# Fitting a minibinder to a Propionibacterium transcription regulator

The surface this binder covers is part helix and part loop, mixing exposed hydrophobic side chains with histidines and charged groups. It belongs to a transcription regulator from Propionibacterium, possibly just one domain of it. The binder is a 76-residue protein with three helices.

Target sequence: MTRAAPLPAEQRRESIIAAARPLLLAHGDAFTTKQVARAAGVAEGTIFRVFSSKQDLLNAVVADVLDPTPLIKALDEMTPDADLDERVHHIIELLHRSMSDVRAFFAAIHAIPAHGKLFRGSTLSNPKNPDPHHPDACDDAGSASPAHPPVAPDEQMRAKQQQTDLASQAAVERALSPFADQLSVDLATAAGFLRSVTFATIHPFLMNGAPPMTPDQLSALLLHGLKKES

Starting binder: GMEEKVAESIKEFIRIQIAYMKGGDLYDLDNELYDLKVYIEDLMEVADPDNLKILKDLWKQVNKFMTVVFMDIPFG

Predicted structure:
Amino acid sequence: MTRAAPLPAEQRRESIIAAARPLLLAHGDAFTTKQVARAAGVAEGTIFRVFSSKQDLLNAVVADVLDPTPLIKALDEMTPDADLDERVHHIIELLHRSMSDVRAFFAAIHAIPAHGKLFRGSTLSNPKNPDPHHPDACDDAGSASPAHPPVAPDEQMRAKQQQTDLASQAAVERALSPFADQLSVDLATAAGFLRSVTFATIHPFLMNGAPPMTPDQLSALLLHGLKKES
Amino acid sequence: GMEEKVAESIKEFIRIQIAYMKGGDLYDLDNELYDLKVYIEDLMEVADPDNLKILKDLWKQVNKFMTVVFMDIPFG
């Protein structure tokens, strides 16, 4: 969150989301708004005054997980590093942790049985529909035509994700800027490269069977090359 | 029979993976993976032990691939 101190209503919303996230991960679709209310220290009716439905709350938790603000803040608030090598390593560590946290959250969400109907077809399903999506819209294997397709703000969500990516890119550029004269390429290219290769190290398909690469290993390869030296 | 339905599920998963590698629409693929997951879960409720083992392994692979597709959505 990069905005000033939130209003009481925003603070309540954020508190409910923060309480809901671990319950979602622990119980999947079996979590209840009563449990969330208890964890957040509010009456259950307050949950529904803030969120129109359990699905609306779940969509807000997803949006919070995808919010780049903590990463951007961490990049902007890095303490001075002694040299470019340390700065690159710390940038990679922050990116890797951020990307790994998002991946772990969705890996956990995707491990929830679909019979719970927590997320139908997409995590970006219509947040205003309080009724869970029906599995009967998916009568045939692998070729789904939902009886009620999600009326999600897909274009709005895509635009927000693009803005998020641009903001994250800019933050990495700022983090590299004290060392710009030591880079072989411009800031935008260097930042884009670091983001792309770090993402590749946590992408399950690209690592298919290979050991996961740690931030230390990635840093070393980028800075000292692939060939072994004495 | 159940073996035929398991084979059809595997073929559908392979089709989705190929479509992903060919640059298919990530939102469509996400929906197709969810629908396949539902179908596999329905089969798991009634499968004999040998087919159930195969379906559980397939189910886990589908779940993992859902995360692969989802992580790409913000860039698609």
């Amino acid at each position: 969150m990069t905005r000033a101190a939130p209003l009481p209503a925003e603070q309540r919303r954020e508190s409910i989301i923060a309480a809901a996230r671990p319950l979602l991960l622990a119980h999947g679709d079996a979590f209840t708004t009563k449990q969330v209310a208890r964890a957040a220290g509010v009456a259950e009716g307050t949950i529904f005054r803030v969120f129109s439905s359990k699905q609306d709350l779940l969509n807000a938790v997803v949006a919070d997980v995808l919010d780049p603000t903590p990463l951007i803040k961490a990049l902007d608030e890095m303490t001075p590093d002694a040299d470019l090598d340390e700065r690159v390593h710390h940038i990679i560590e922050l990116l890797h942790r951020s990307m790994s946290d998002v991946r772990a959250f969705f890996a956990a969400i995707h491990a929830i049985p679909a019979h719970g109907k927590l997320f139908r077809g997409s995590t970006l399903s219509n947040p205003k529909n309080p009724d869970p999506h029906h599995p009967d819209a998916c009568d045939d294997a692998g070729s789904a035509s939902p009886a009620h397709p999600p009326v999600a703000p897909d274009e709005q969500m895509r635009a927000k994700q693009q803005q998020t990516d641009l903001a994250s890119q800019a933050a990495v550029e700022r983090a590299l800027s004290p060392f710009a004269d030591q880079l072989s390429v411009d800031l935008a290219t260097a930042a884009g490269f670091l983001r792309s290769v770090t993402f590749a190290t946590i992408h399950p398909f690209l690592m298919n069977g290979a050991p996961p690469m740690t931030p230390d290993q990635l840093s070393a390869l980028l800075l000292h090359g692939l060939k072994k030296e004495s | 029979g159940m073996e035929e339905k398991v084979a059809e599920s595997i073929k559908e998963f392979i089709r989705i993976q190929i479509a992903y590698m060919k640059g298919g629409d990530l939102y469509d693929l996400d929906n197709e993976l969810y629908d396949l997951k539902v179908y596999i879960e329905d089969l798991m409720e009634v499968a004999d032990p040998d087919n159930l083992k195969i379906l559980k392994d397939l189910w886990k692979q589908v779940n993992k691939f859902m995360t692969v597709v989802f992580m790409d959505i913000p860039f698609g």

Every structure and outcome here is a computed prediction, with no experimental check. Mutations are always in the binder, and each variant is built on and compared with the current lead, initially the starting design.

## 1. R15A/E32I/W59Y

Binder Trp59 rests on target Ala111 and Pro113, while Arg15 and Glu32 have no lasting contacts. The mutant should bind far less avidly than the current lead. It finds no reliable binding position. Tyrosine may cover the proline less well, though the other mutations could also be responsible.

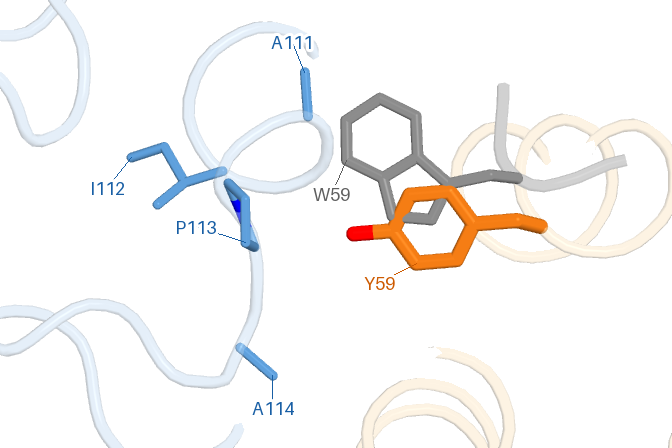
W59Y near target Ala111 and Pro113, with the old side chain gray, the new one orange and target residues blue. Here and below, any dashes link polar atoms that lie close in one sampled model; only those that persist from model to model count as bonds in the text.

## 2. Y34F

Binder Tyr34 lies against target Ala114, Arg120 and Gly121. Removing its hydroxyl is expected to leave affinity about the same. Phenylalanine still reaches Ala114 and Arg120, suggesting the ring does the work. The lead stays.

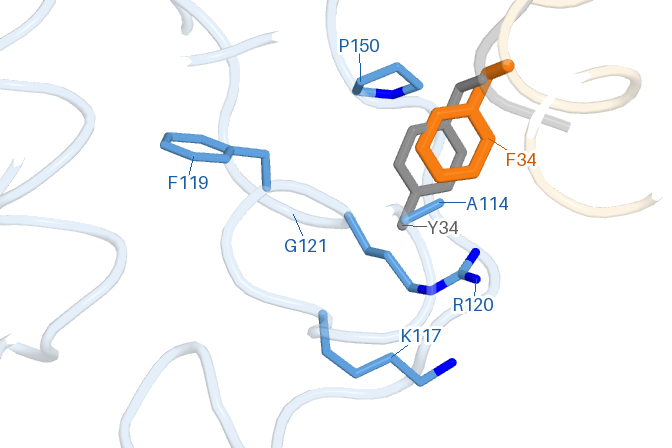
Y34F beside target Ala114, Arg120 and Gly121.

## 3. E41R

Binder Glu41 nestles against target Pro113, Ala114 and His115, hydrogen bonding to the backbone of the last two. Were it to become arginine, the predicted result would be a large loss of binding. No convincing complex forms. A carboxylate can accept hydrogen bonds from backbone NH groups, and arginine's longer, positive side chain probably cannot replace it.

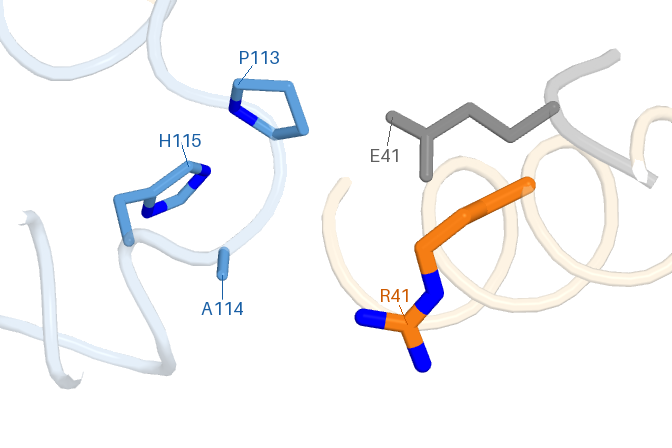
E41R at target Pro113, Ala114 and His115.

## 4. Y34F/D48E/F70M

Binder Tyr34 sits as before, Asp48 has no regular partner, and Phe70 touches target Leu66, Phe106, His110 and Thr123. This variant is predicted to perform better, and it becomes the current lead.

Phe34 meets target Ala114 and Phe119, Met70 keeps Phe106 and His110, and Glu48 stays unengaged. Elsewhere, binder Asp25 gains a salt bridge to target Arg158, Met71 reaches Met99, and Ile73 makes a backbone hydrogen bond with Gln161. Flexible methionine may let the helix settle, but no variant isolates it.

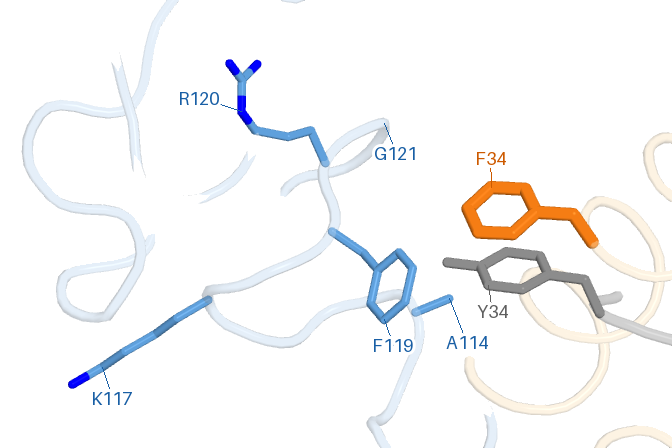
Y34F among target Ala114, Phe119 and Arg120.

## 5. F34Y/D42Y/N63D/I73E

Binder Phe34 touches target Ala114 and Phe119, while Asp42, Asn63 and Ile73 hydrogen bond with target His115, His110 and Gln161, respectively. The mutant should bind much more weakly. Its placement becomes uncertain. One suspect is Asp63, which lacks asparagine's ability to donate a hydrogen bond to the His110 backbone.

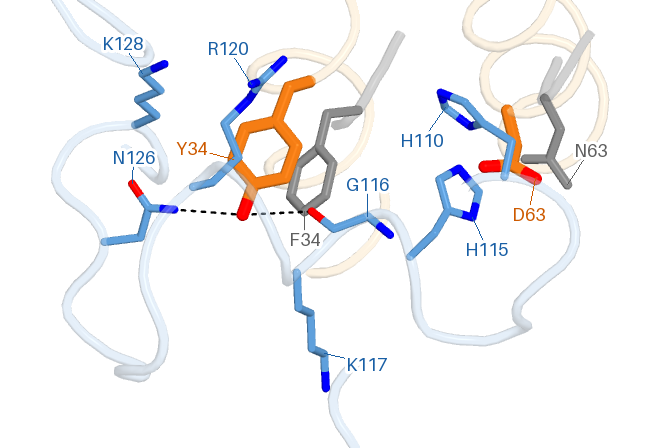
F34Y and N63D with target His110, His115 and Arg120.

## 6. Y20H/D28L/E41I/F65I

Binder Tyr20 and Phe65 lean on target Phe205, Glu41 holds the Pro113–His115 loop, and Asp28 has no stable contact. These mutations are expected to lower affinity sharply. No dependable arrangement emerges. Isoleucine cannot make Glu41's hydrogen bonds, and coverage of Phe205 may suffer too.

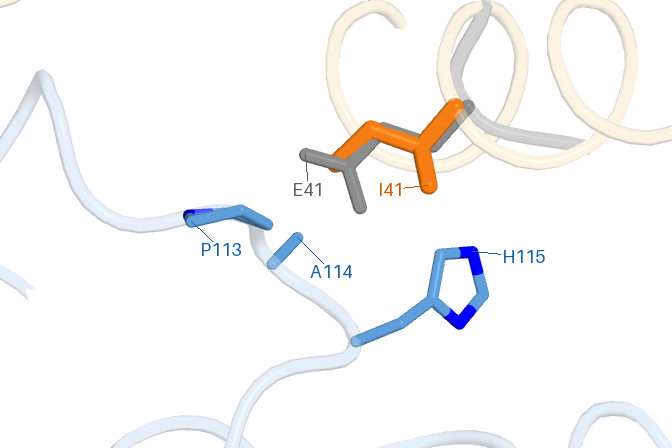
E41I overlaid on the earlier design's pose, beside target Pro113, Ala114 and His115.

## 7. E41D/E45D/D72E

Binder Glu41 grips the same loop, Asp72 hydrogen bonds to target His203, and Glu45 lacks a steady partner. With these swaps, the predicted result would be a severe loss of binding. The binder has no trustworthy position although every charge is preserved. Length may be the issue, with Asp41 perhaps too short to reach the backbone.

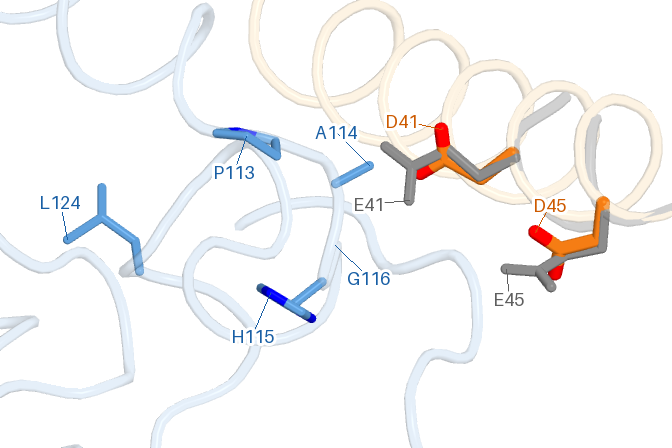
E41D and E45D near target Pro113, Ala114 and His115.

## 8. Y27E/K37M/D42E

Binder Tyr27 touches target Met157, and Asp42 bonds to His115. Binder Lys37 lies along target Pro113 and Ala114, hydrogen bonding to the backbone of His110 and Ile112. The variant is predicted to perform far worse. Its docking is unresolved. Losing lysine's amine, a natural partner for backbone carbonyls, is one plausible cause.

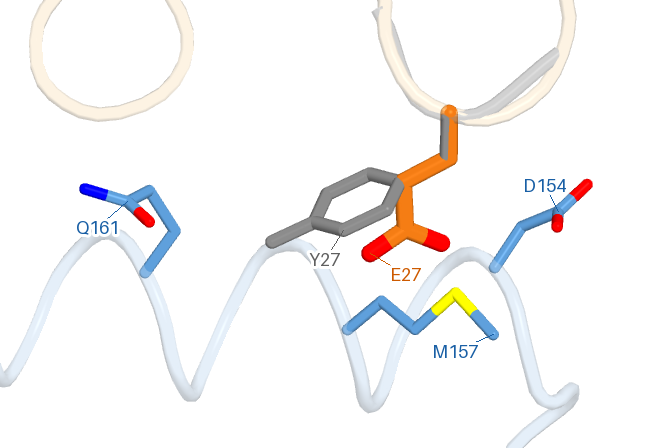
Y27E superimposed on the earlier design's pose, with target Asp154, Met157 and Gln161.

## 9. F34I/M70K/M71Q

Binder Phe34 contacts target Ala114 and Phe119, Met70 covers Phe106 and His110, and Met71 fits among Met99, Val102, Arg103 and Phe199. The mutant should bind far less avidly. No clear binding mode remains, perhaps because lysine and glutamine are costly to bury against a largely oily surface.

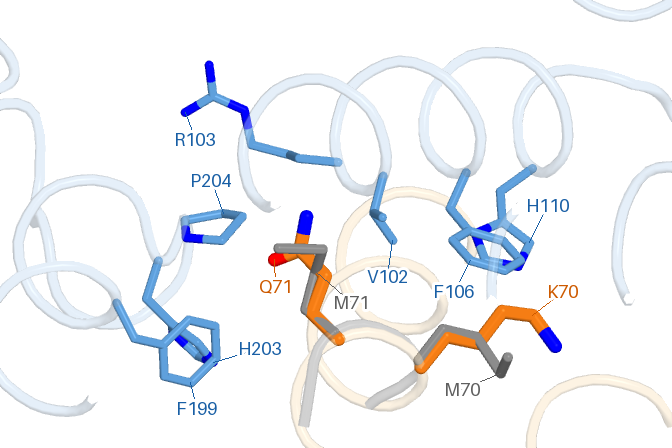
M70K and M71Q placed on the earlier design's pose, facing target Val102, Phe106 and Phe199.

## 10. P74V

Binder Pro74 touches target Leu66. Valine here is expected to raise affinity, and it is carried forward. Val74 keeps Leu66 and makes a backbone hydrogen bond with target Gln161, while binder Ile73 releases Gln161 and Met71 releases Met99. Replacing proline frees a backbone NH and relaxes the chain, which may allow a better fit.

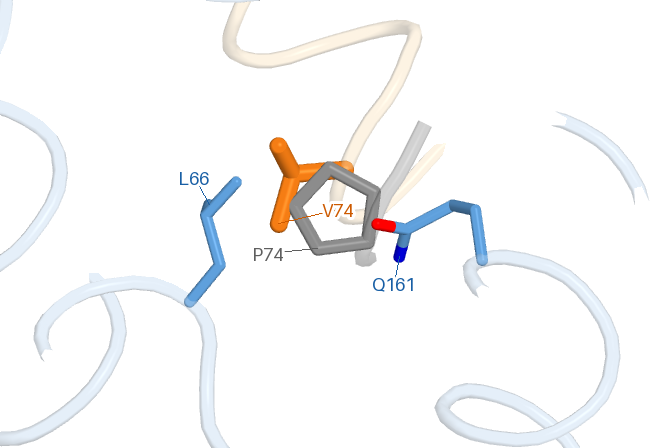
P74V with target Leu66 and Gln161.

## 11. N31D/F34Y/T67V

Binder Asn31 has no persistent contact, and Phe34 touches target Ala114. Binder Thr67 sits on target Phe106 and Ala107 and hydrogen bonds to His110. Were the binder to adopt these mutations, predicted binding would fall.

Asp31 stays unpaired, Tyr34 adds target Arg120, and Val67 touches Ala107 and His110 but loses Phe106 and the hydrogen bonds. Since tyrosine and phenylalanine were interchangeable at 34 earlier, threonine's missing hydroxyl is the likelier cause.

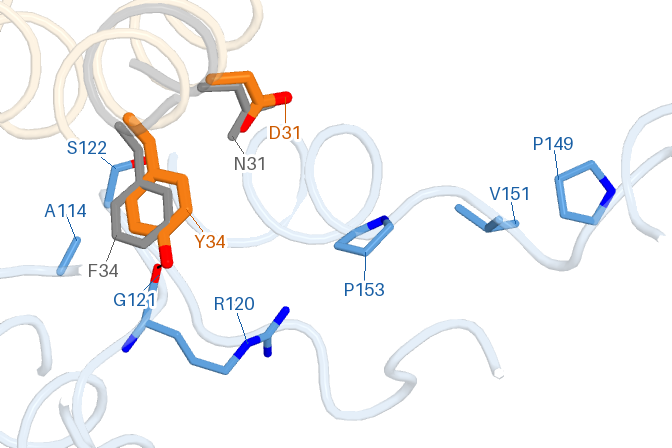
F34Y and N31D near target Ala114, Arg120 and Pro153.

## 12. E12Y/V38T/E45M

Binder Glu12 has no regular contact, Val38 grazes target Ala114, and Glu45 now hydrogen bonds to His115. The variant is predicted to perform on par with the current lead, which stays. Thr38 gains a backbone hydrogen bond with His115, while Tyr12 and Met45 engage nothing consistently. The gain and loss may cancel.

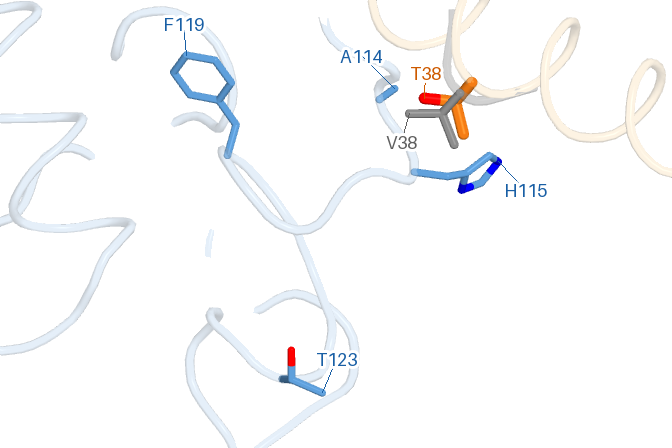
V38T beside target Ala114 and His115.

## 13. R15E/D35M/K37W/Y39F

Binder Lys37 bonds to the backbone of target His110 and Ile112, Asp35 brushes Arg120, and Arg15 and Tyr39 lack steady partners. The mutant should bind much less tightly.

The binder shifts. Its Met35 meets target Pro130, Tyr27 and Asn31 reach the Asn126–Asn129 stretch, and Phe34 leaves Ala114. Trp37 retains target Pro113 and Ala114 without lysine's hydrogen bonds, suggesting that bulk cannot replace them.

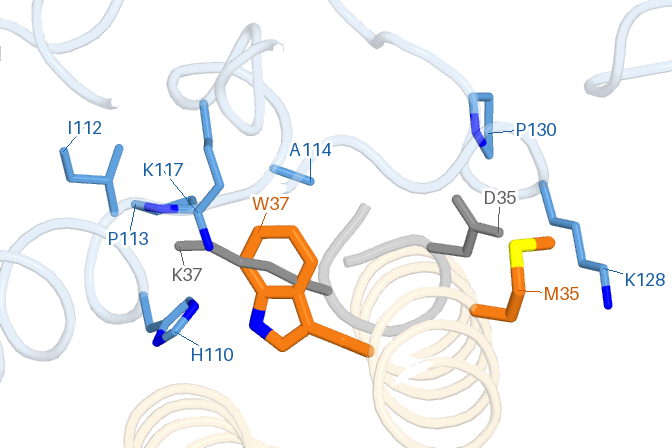
K37W and D35M with target His110, Ile112, Pro113 and Pro130.

## 14. D30K/Q61K/V74L/F75Y

Binder Asp30 and Gln61 have no lasting contacts here. Binder Val74 engages target Leu66 and Gln161, and Phe75 rests on Met99, Val102 and Phe199. These mutations are expected to increase affinity, making this the current lead.

Lys30 forms a salt bridge with target Asp154, which binder Tyr27 and Asn31 now also contact. Leu74 extends to target Phe106, Tyr75 keeps its predecessor's partners, and Lys61 stays free. Both charge pairing and fuller packing could contribute.

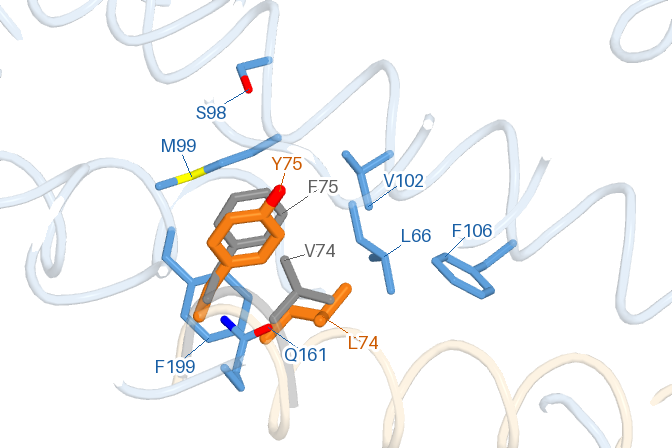
V74L and F75Y among target Leu66, Met99, Val102, Phe106 and Phe199.

## 15. Y20Q

Binder Tyr20 lies against target Phe205. With glutamine in its place, the predicted result would be weaker binding. Gln20 makes no sustained contact, so the lost ring-to-ring packing probably explains the drop.

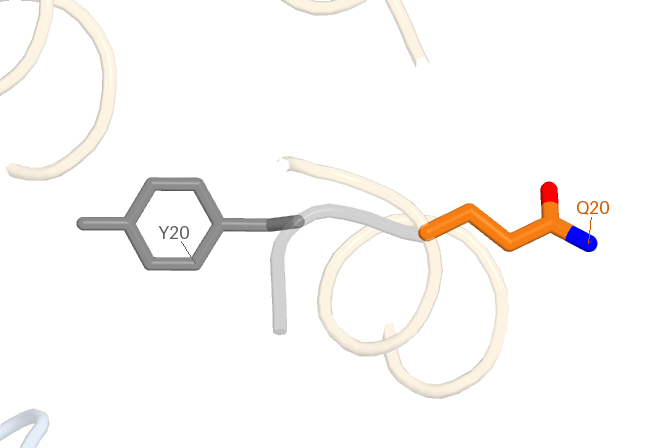
Y20Q with the old binder laid onto the new pose and no target residue near enough to draw.

## 16. K37V/W59V/D72N

Binder Lys37 holds the backbone of target His110 and Ile112, Trp59 covers Ala111 and Pro113, and Asp72 skims Phe199 and His203. The variant is predicted to perform far worse.

Val37 touches only target His115, Val59 loses contact, and Asn72 changes little. Binder Glu41 leaves target Pro113 and gains bonds to the Gly116 and Lys117 backbone, while Met21 and Phe34 lose contacts. The two valines seem too small to hold the loop in register.

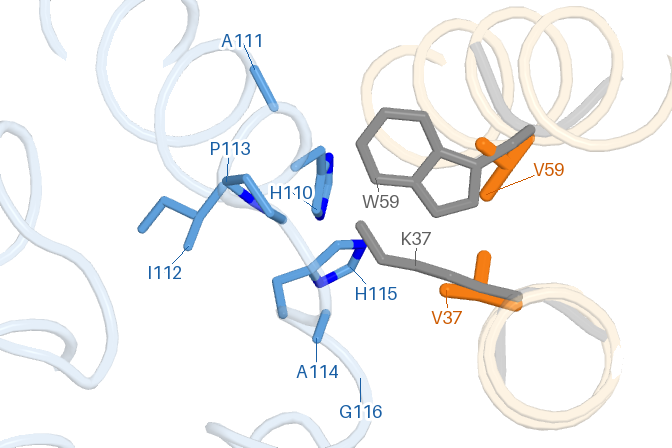
K37V and W59V along the target stretch from His110 to Gly116.

## What this target wants

The best design is variant 14, predicted to bind far better than the start, with a confidently modelled interface. It carries D30K/Y34F/D48E/Q61K/F70M/P74L/F75Y.

Final binder: GMEEKVAESIKEFIRIQIAYMKGGDLYDLKNELFDLKVYIEDLMEVAEPDNLKILKDLWKKVNKFMTVVMMDILYG

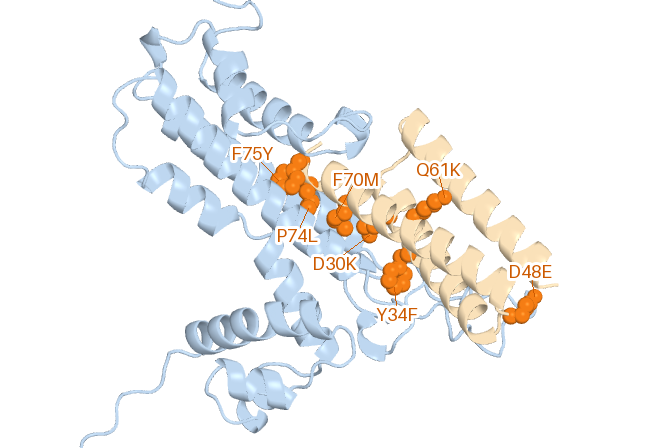
The final complex, with the target pale blue, the binder pale orange and side chains that differ from the start as orange spheres.

The predictions favor a polar grip on the target's His110–His115 stretch: lysine at binder position 37, glutamate at 41, asparagine at 63 and threonine at 67, with Trp59 covering Pro113. Of these, only position 41 was tested alone, but every variant that alters one fares worse.

Alongside, they favor hydrophobic side chains at binder 70, 71 and 74 and an aromatic ring at 75, facing target Leu66, Met99, Val102, Phe106 and Phe199. Binder Tyr20 suits target Phe205, and either phenylalanine or tyrosine serves at binder 34. At the rim, binder Asp25 and Lys30 complement target Arg158 and Asp154.

The predictions argue against proline at 74, polar replacements for the methionines at 70 and 71, and small side chains at 37 and 59. Position 41 looks especially demanding, since no variant that changes its charge or length yields a credible complex.